The target was a MoaD/ThiS family protein from Myxococcia, possibly a single domain of it: MKIKVRLFGAFRNYGNGSLLEVELDPGATVAALREALRVHVKEPRLLSDSAFADETAVLIDAQVLRDGTTVAVLPPVCGG

The starting binder was a nanobody (VHH) of 112 residues: EVQLVESGGGLVQAGGSLRLSCVASGIDISSSYLAWYRQPPGNERDWVATILYAFIQYADSVKGRFTVSRDNAKNTLYLQMNSLEPEDTATYYCWDDEYDIWGQGTLVTVSS

The two are predicted to dock like this:
Amino acid sequence: MKIKVRLFGAFRNYGNGSLLEVELDPGATVAALREALRVHVKEPRLLSDSAFADETAVLIDAQVLRDGTTVAVLPPVCGG
Amino acid sequence: EVQLVESGGGLVQAGGSLRLSCVASGIDISSSYLAWYRQPPGNERDWVATILYAFIQYADSVKGRFTVSRDNAKNTLYLQMNSLEPEDTATYYCWDDEYDIWGQGTLVTVSS
Repeated sequence: MKIKVRLFGAFRNYGNGSLLEVELDPGATVAALREALRVHVKEPRLLSDSAFADETAVLIDAQVLRDGTTVAVLPPVCGG
Repeated sequence: EVQLVESGGGLVQAGGSLRLSCVASGIDISSSYLAWYRQPPGNERDWVATILYAFIQYADSVKGRFTVSRDNAKNTLYLQMNSLEPEDTATYYCWDDEYDIWGQGTLVTVSS
């Protein structure tokens, strides 16, 4: 199963043109995607505190991903 | 060419409301990582709010008072500012992450 990950903000430098393709086992969740991204992202707190979203919703870690879907990873909110 | 144009700034009394607009050209705001920033007179530019897809976040100083929204048909980002305080006085900018493009800014002055 291949997931396209759009990279933004502090994440932009960890991909090819602000995009990563990540291969996961069928039926994998957002939690599995977050763990798989640790290979690419050198800042563990950045990734653990990040949010994932698609065009319709903010995604939770338990949510099952579908093959070929595109997911945005967003850096954590910094206090104002 | 990617372009962002802010409008809707003005003079308002404390406790009042304003809605700012940011009209985008050359990008599709429905899939863009966009933000509002503000620069108080004589100070650094501060982050206000961010939007991408369904994800919206606010700086603590504006949470509960400001609301970000967009109209995809008009390719326009909005900032609804309520319960304005003099500390909200600033030039407000919209910004796009992908192209690192800023609008010209729109001045908001909140009188005490």

The site spanned strands and loops of the target. The strands contributed R6, A51, A53, T70 to A72 and L74, and the loops included F8, G9, R12, S18, D54 to V58 and the tail, C78 to G80. Every structure here came from a model, and every effect on binding was predicted from those structures, not measured. Residues are numbered sequentially along each chain, not by an antibody scheme. Each mutant was made from the best design so far, called the parent.

The first mutant combined Y33I in the binder's CDR1, A59L in CDR2 and D97L in CDR3. The starting design could not be placed reliably on the target, so the old residues had no known partners. Applied to the parent, these substitutions were predicted to disfavor binding. Adding aliphatic side chains to all three loops left the placement uncertain.

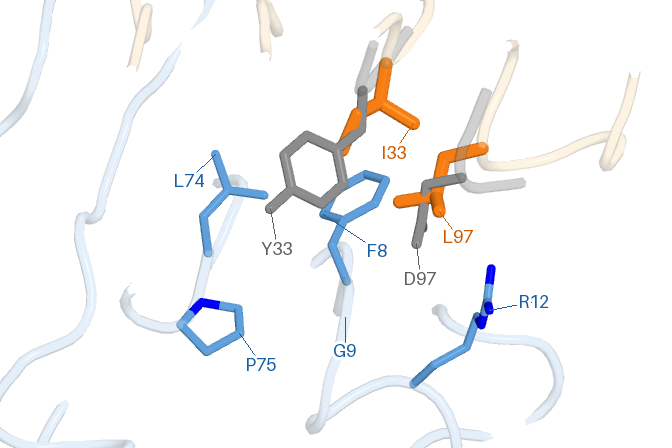
D97L and Y33I are shown with old side chains in gray, new ones in orange, and target residues, including F8, R12 and L74, in blue. Here and below, any dashes link polar atoms that lie close in one sampled model; the text counts only contacts that most of the models share.

Y53K and A54F put a positive charge and an aromatic ring side by side in CDR2, again at positions without assignable contacts. For this mutant, predicted affinity declined. It had no dependable pose either, so contacts could not explain the result.

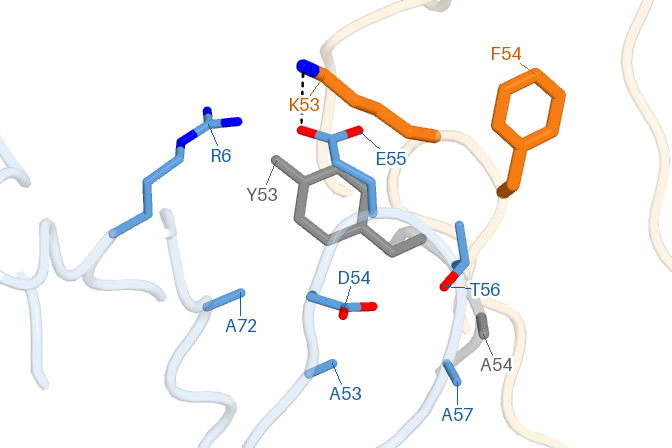
Y53K and A54F are shown near target R6, D54, E55 and T56.

Y33S and Y53F changed two tyrosines whose partners were unknown, removing the ring from one and the hydroxyl from the other. As a result, computed affinity decreased. No trustworthy complex emerged, and the effects of the two could not be separated.

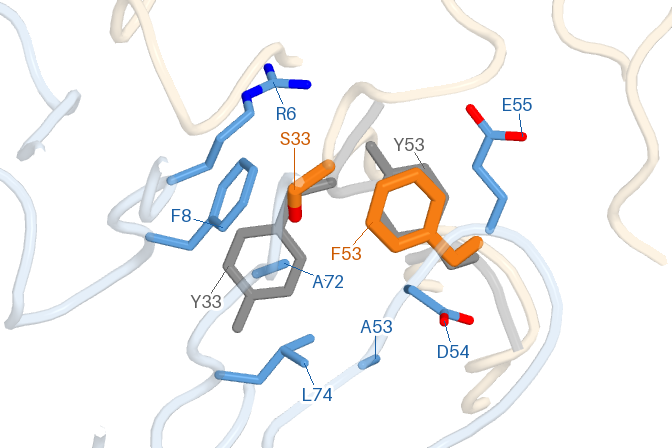
Y53F and Y33S are shown near target R6, F8, A72 and L74.

Y33I, Y53S and W95V replaced an aromatic residue in each CDR of the same unplaced parent. Relative to it, the mutant was predicted to bind worse. Its position also remained unresolved. Losing so much ring surface may have left too little to pack with, though no structure supported this.

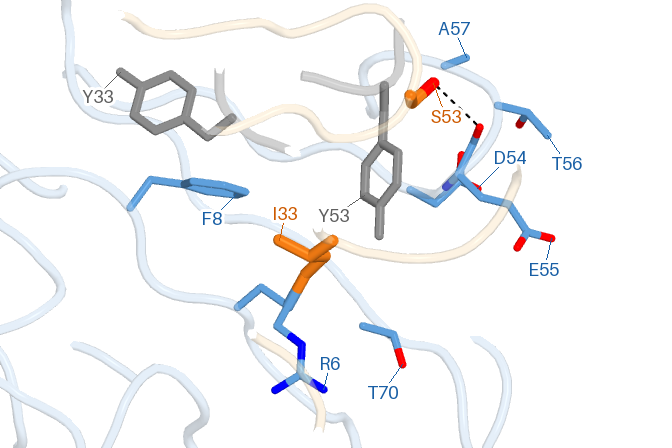
Y53S and Y33I are shown near target R6, F8, E55 and T70.

S31V and Y33V brought branched side chains into CDR1, while A54S added a hydroxyl in CDR2, all at positions with no established contacts. The predicted outcome was a loss of affinity. The mutant gave no clear binding mode, and the starting design remained the parent.

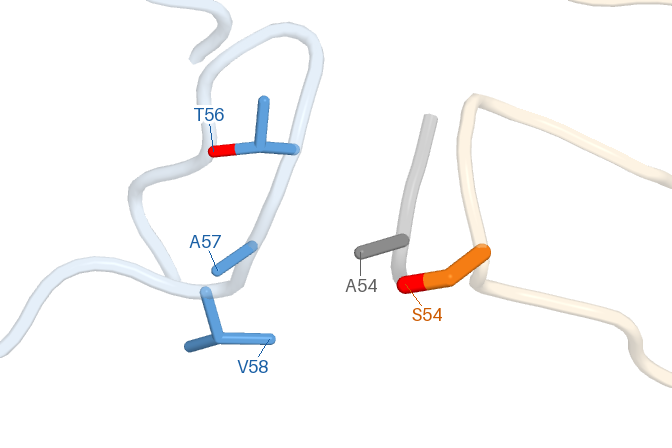
A54S is shown near target T56, A57 and V58.

Y33L in CDR1 and L52A in CDR2 each reduced the size of a side chain that had no defined partner. Together they were predicted to favor binding, and this mutant became the parent. A credible pose now appeared, with binder L33 resting against target F8 and binder A52 grazing target F8 and L74. Leucine suits such a nonpolar patch, and the smaller pair may have let the loops settle closer. Neither substitution was tested alone.

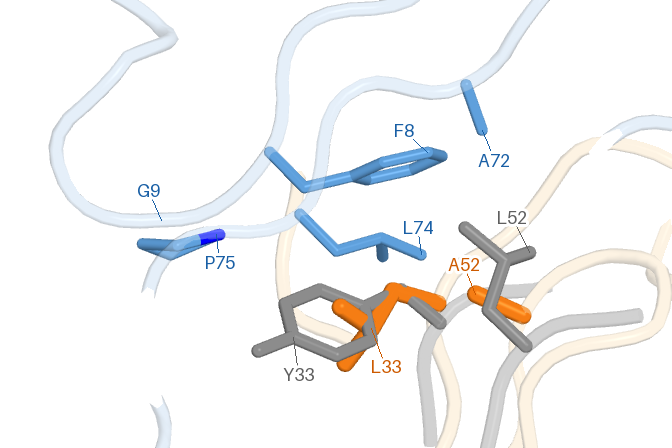
Y33L and L52A are shown near target F8, A72 and L74.

The next mutant carried S31W, F55L and Q57R. In the parent, the backbone of S31 hydrogen-bonded to target R6, F55 lay against target A51, V58, L74 and V77, and Q57 touched target V77. Modelled affinity declined. Binder W31 kept the backbone bond and reached target E55, while R57 met target P76 and hydrogen-bonded to the backbone there and at P75. Binder Y37 and A52 also gained packing, on target G80 and L74 respectively. L55, however, retained only target V58 and L74. That loss may have outweighed the gains in this setting, but the contacts gave no clear answer.

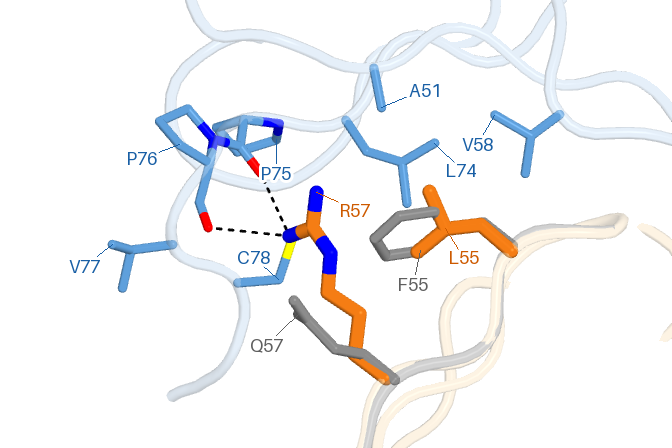
F55L and Q57R are shown near target V58, L74, P75 and P76.

A52W and F55K altered the CDR2 alanine that skimmed target F8 and L74 and the phenylalanine that covered the patch around target V58. With these substitutions, predicted affinity decreased sharply. The pose was no longer reliable. Tryptophan may have been too large for the space at 52, and lysine would have brought a charge to a nonpolar surface.

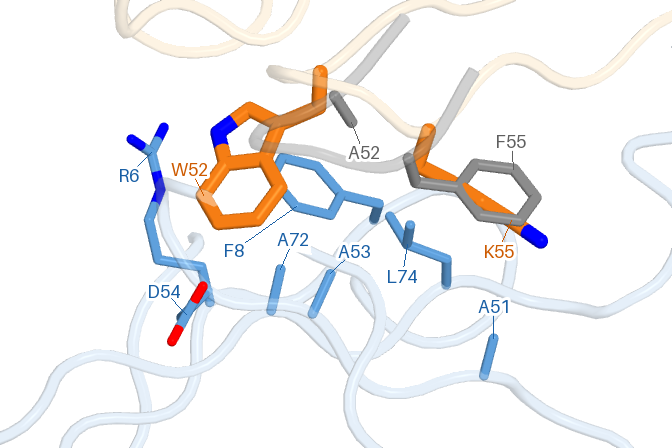
A52W and F55K are shown near target F8, A51 and L74.

S31H, D97Y and E98D changed the binder's polar contacts. S31 bonded to target R6 through its backbone. D97 formed a salt bridge with target R12 and a hydrogen bond to the target's G9 backbone, while E98 formed a salt bridge with target R6 and used its own backbone to bond to R12. Relative to the parent, the mutant was expected to bind worse. It could not be placed with confidence. Tyrosine removed one negative charge and aspartate shortened the reach of the other, which plausibly disturbed the pairing with both arginines.

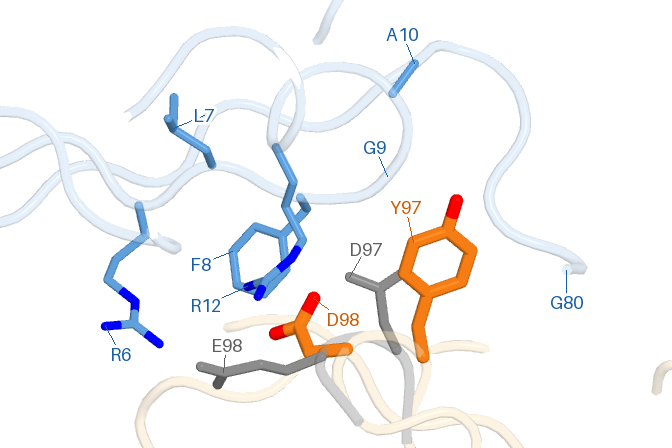
E98D and D97Y are shown near target R6, G9 and R12.

S32W, F55V and A59T came next. Binder S32 had only brushed target F8, F55 covered the nonpolar patch around target V58, and A59 had no consistent partner. The prediction was a large loss of affinity. No dependable pose remained. A bulky ring at 32 could have crowded target F8, or valine could have been too short at 55.

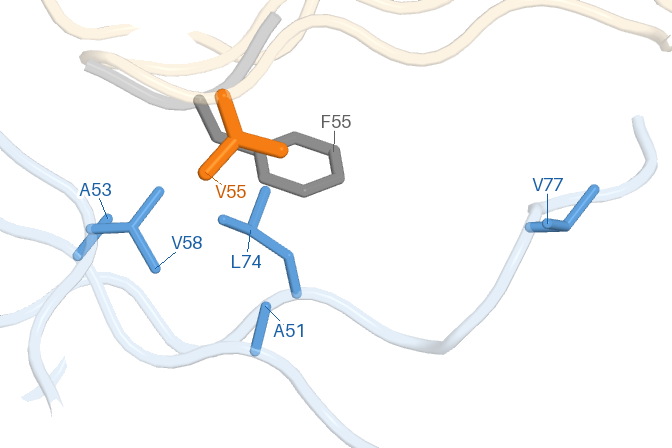
F55V is shown near target A51, V58, L74 and V77.

A54K and Q57M both fell in CDR2. Binder A54 made a backbone-to-backbone hydrogen bond with target D54 and nestled against target T56 and A57, while binder Q57 touched target V77. Applied to the parent, the pair was predicted to disfavor binding strongly. The placement became uncertain. Lysine might seem a good match for the target's acidic D54 and E55, but backbone pairing requires a close approach that a long side chain may have obstructed.

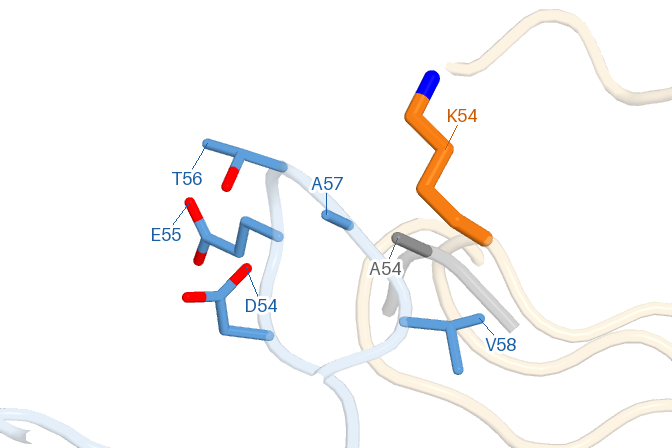
A54K is shown near target D54, E55, T56 and A57.

S32R, A54S and A59V revisited three binder positions: the serine at the edge of target F8, the alanine paired with the target's D54 backbone, and an alanine without regular contact. For this mutant, computed affinity declined steeply. It too lacked a reliable pose. Arginine at 32 may have been too bulky or been repelled by target R6, so the loss could not be pinned on the modest change at 54.

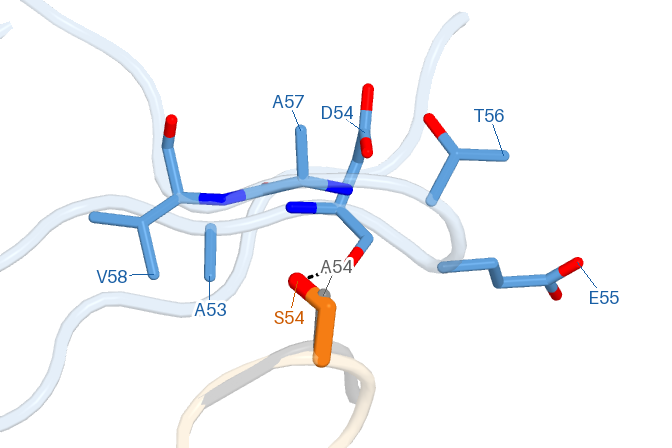
A54S is shown near target D54, T56, A57 and V58.

S30R and S31W in CDR1 were combined with Y53F in CDR2. Binder S30 had no lasting contact, S31 offered its backbone to target R6, and Y53 lay across target R6, F8, D54, E55 and A72. As a result of these substitutions, predicted affinity increased, and the mutant became the parent. Binder R30 formed a salt bridge with target E55. W31 kept the backbone bond and packed against target E55 and T70, and F53 added target T70 to the tyrosine's contacts. Charge pairing and broader packing probably helped. S31W and Y53F had each appeared in a losing mutant, so neither guaranteed a gain.

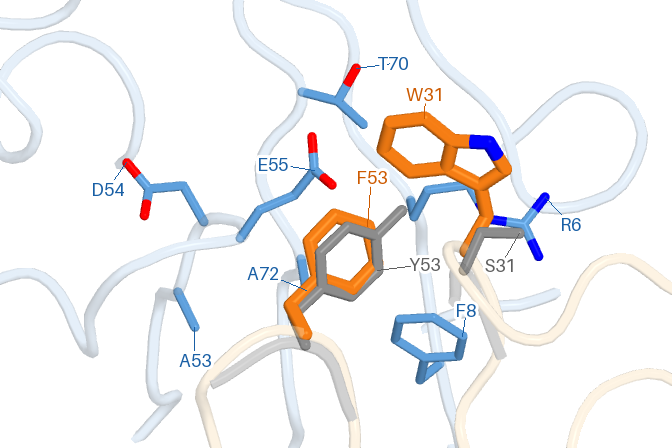
Y53F and S31W are shown near target R6, F8, E55 and T70.

L33T, F53Y and F55G changed three hydrophobic binder residues. L33 sat on target F8, F53 spanned the surface from target R6 to A72, and F55 now contacted target A51, V58, L74 and C78. Relative to the parent, the mutant was predicted to bind far worse. Its pose was unresolved. Tyrosine at 53 had supported a pose before, which made the loss of nonpolar surface at 33 and 55 the likelier cause.

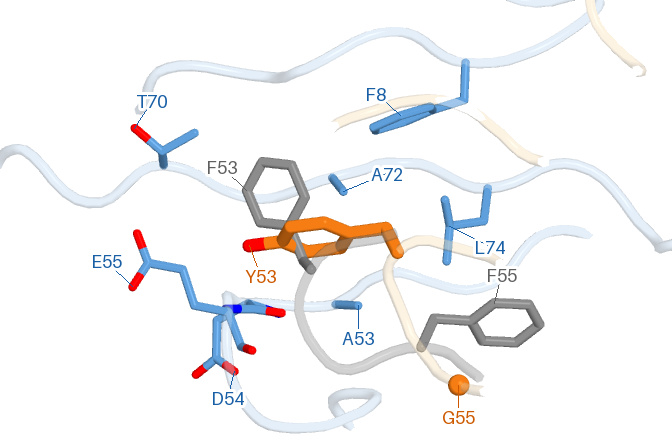
F53Y and F55G are shown near target F8, E55, A72 and L74.

I29V was combined with F55L and Q57R. Binder I29 had no persistent contact, F55 occupied the patch around target V58, and Q57 only grazed target C78. The predicted outcome was a gain of affinity, and all three were carried forward. Binder V29 still had no regular partner, L55 packed only on target V58, R57 lightly touched target A51, and A52 settled onto target L74. These contacts did not readily explain the gain. F55L and Q57R had earlier been part of a losing mutant that lacked V29, R30 and F53, suggesting that their effect depended on the surrounding sequence.

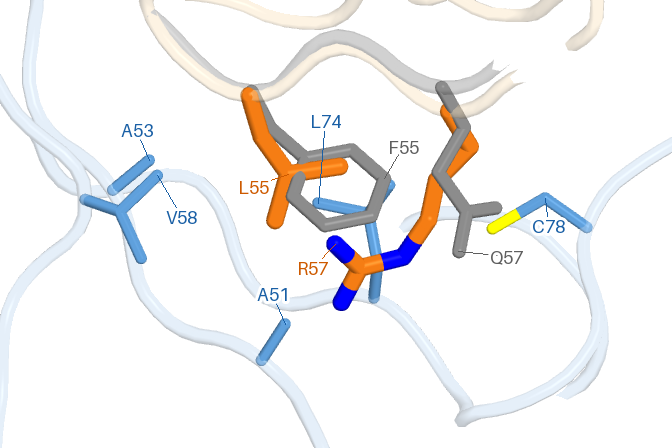
F55L and Q57R are shown near target A51, V58, L74 and C78.

S32D, L55T and D97F touched all three CDRs. Binder S32 made slight contact with target F8, and L55 leaned on target V58. D97 packed against target F8, bonded to the G9 backbone, and held R12 through both a salt bridge and a backbone hydrogen bond. Applied to the parent, the set was predicted to disfavor binding strongly. No convincing pose was found. Phenylalanine could not replace the carboxylate's interactions, a likely cost, although the changes at 32 and 55 may also have contributed.

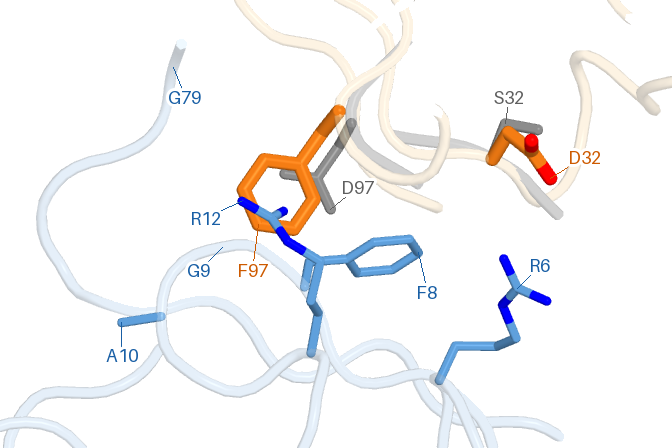
D97F and S32D are shown near target F8, G9 and R12, with the mutant laid onto the parent's pose.

L33M, F53L and D97E each preserved the general chemistry of a binder residue. L33 contacted target F8 and L74, D97 engaged target F8, G9 and R12, and F53 covered target R6, F8, A53 to E55 and T70 to A72. For this mutant, modelled affinity declined greatly. The pose survived, with binder M33 extending to target V77 and new packing from binder W31, L55 and E98. But L53 lost target R6, F8, T70 and V71, and E97 kept its salt bridge and G9 bond while losing the F8 contact and the backbone bond to R12. Shape apparently mattered as well as hydrophobicity and charge.

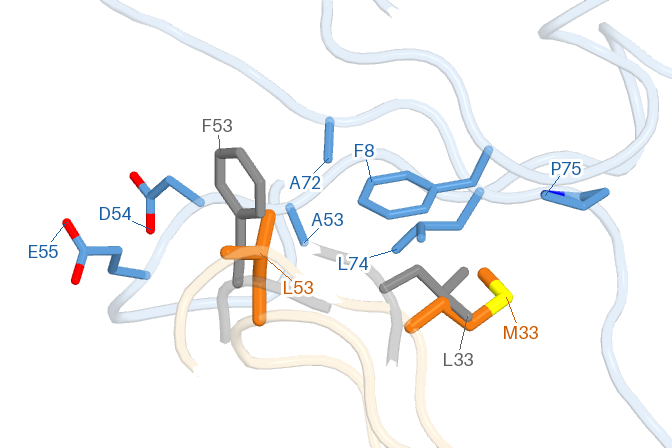
F53L and L33M are shown near target F8, E55, A72 and L74.

W31Y and T50N changed the CDR1 tryptophan that bonded to target R6 and packed on target E55 and T70, and a CDR2 threonine that just reached target C78. As a result, predicted affinity decreased sharply. Binder N50 made the same faint contact, while Y31 kept only the backbone bond. Binder R30 lost its salt bridge, L33 lost target L74 and D97 lost target F8, although A52 gained target F8 and L55 gained target L74. The larger indole may have steadied CDR1 against the target, but an effect of T50N could not be excluded.

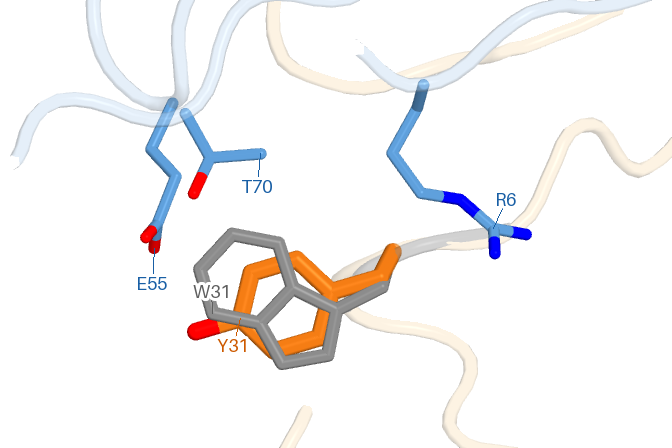
W31Y is shown near target R6, E55 and T70.

The best design carried I29V, S30R, S31W, Y33L, L52A, Y53F, F55L and Q57R. It was predicted to bind far better than the start, with moderate confidence in its modelled interface: EVQLVESGGGLVQAGGSLRLSCVASGIDVRWSLLAWYRQPPGNERDWVATIAFALIRYADSVKGRFTVSRDNAKNTLYLQMNSLEPEDTATYYCWDDEYDIWGQGTLVTVSS

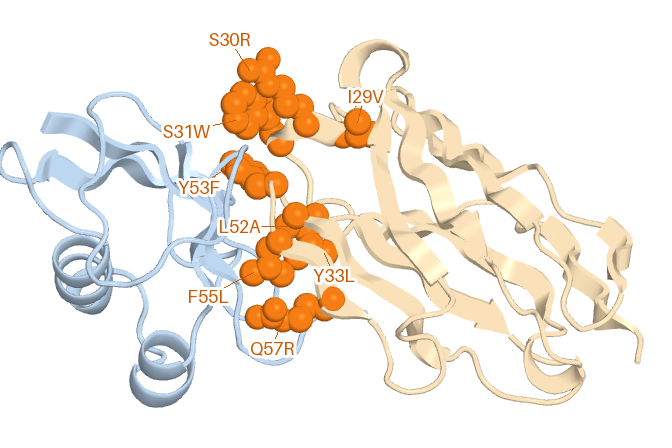
The whole final complex is shown with the target in pale blue, the binder in pale orange, and side chains that differ from the start as orange spheres.

For this target, the predictions favored a nonpolar center flanked by matched charges, though every preference was inferred from combined substitutions. At the center, they favored an aromatic ring at binder 53, spread across target R6, F8 and T70 to A72, with leucine at 33 on target F8 and L74. Binder 52 and 54 were best left as alanine, the first against target L74 and the second pairing its backbone with target D54. Binder 55 suited leucine or phenylalanine against target V58, depending on context.

On one flank, the predictions favored binder R30 paired with target E55 and W31 packed on target E55 and T70. On the other, they favored binder D97 at target G9 and R12, and E98 at target R6 and S18. They argued against designs with bulk at binder 32, 52 or 54, a short or charged side chain at 55, a smaller one than tryptophan beside R30, no ring at 53, or a change to the acidic pair in CDR3.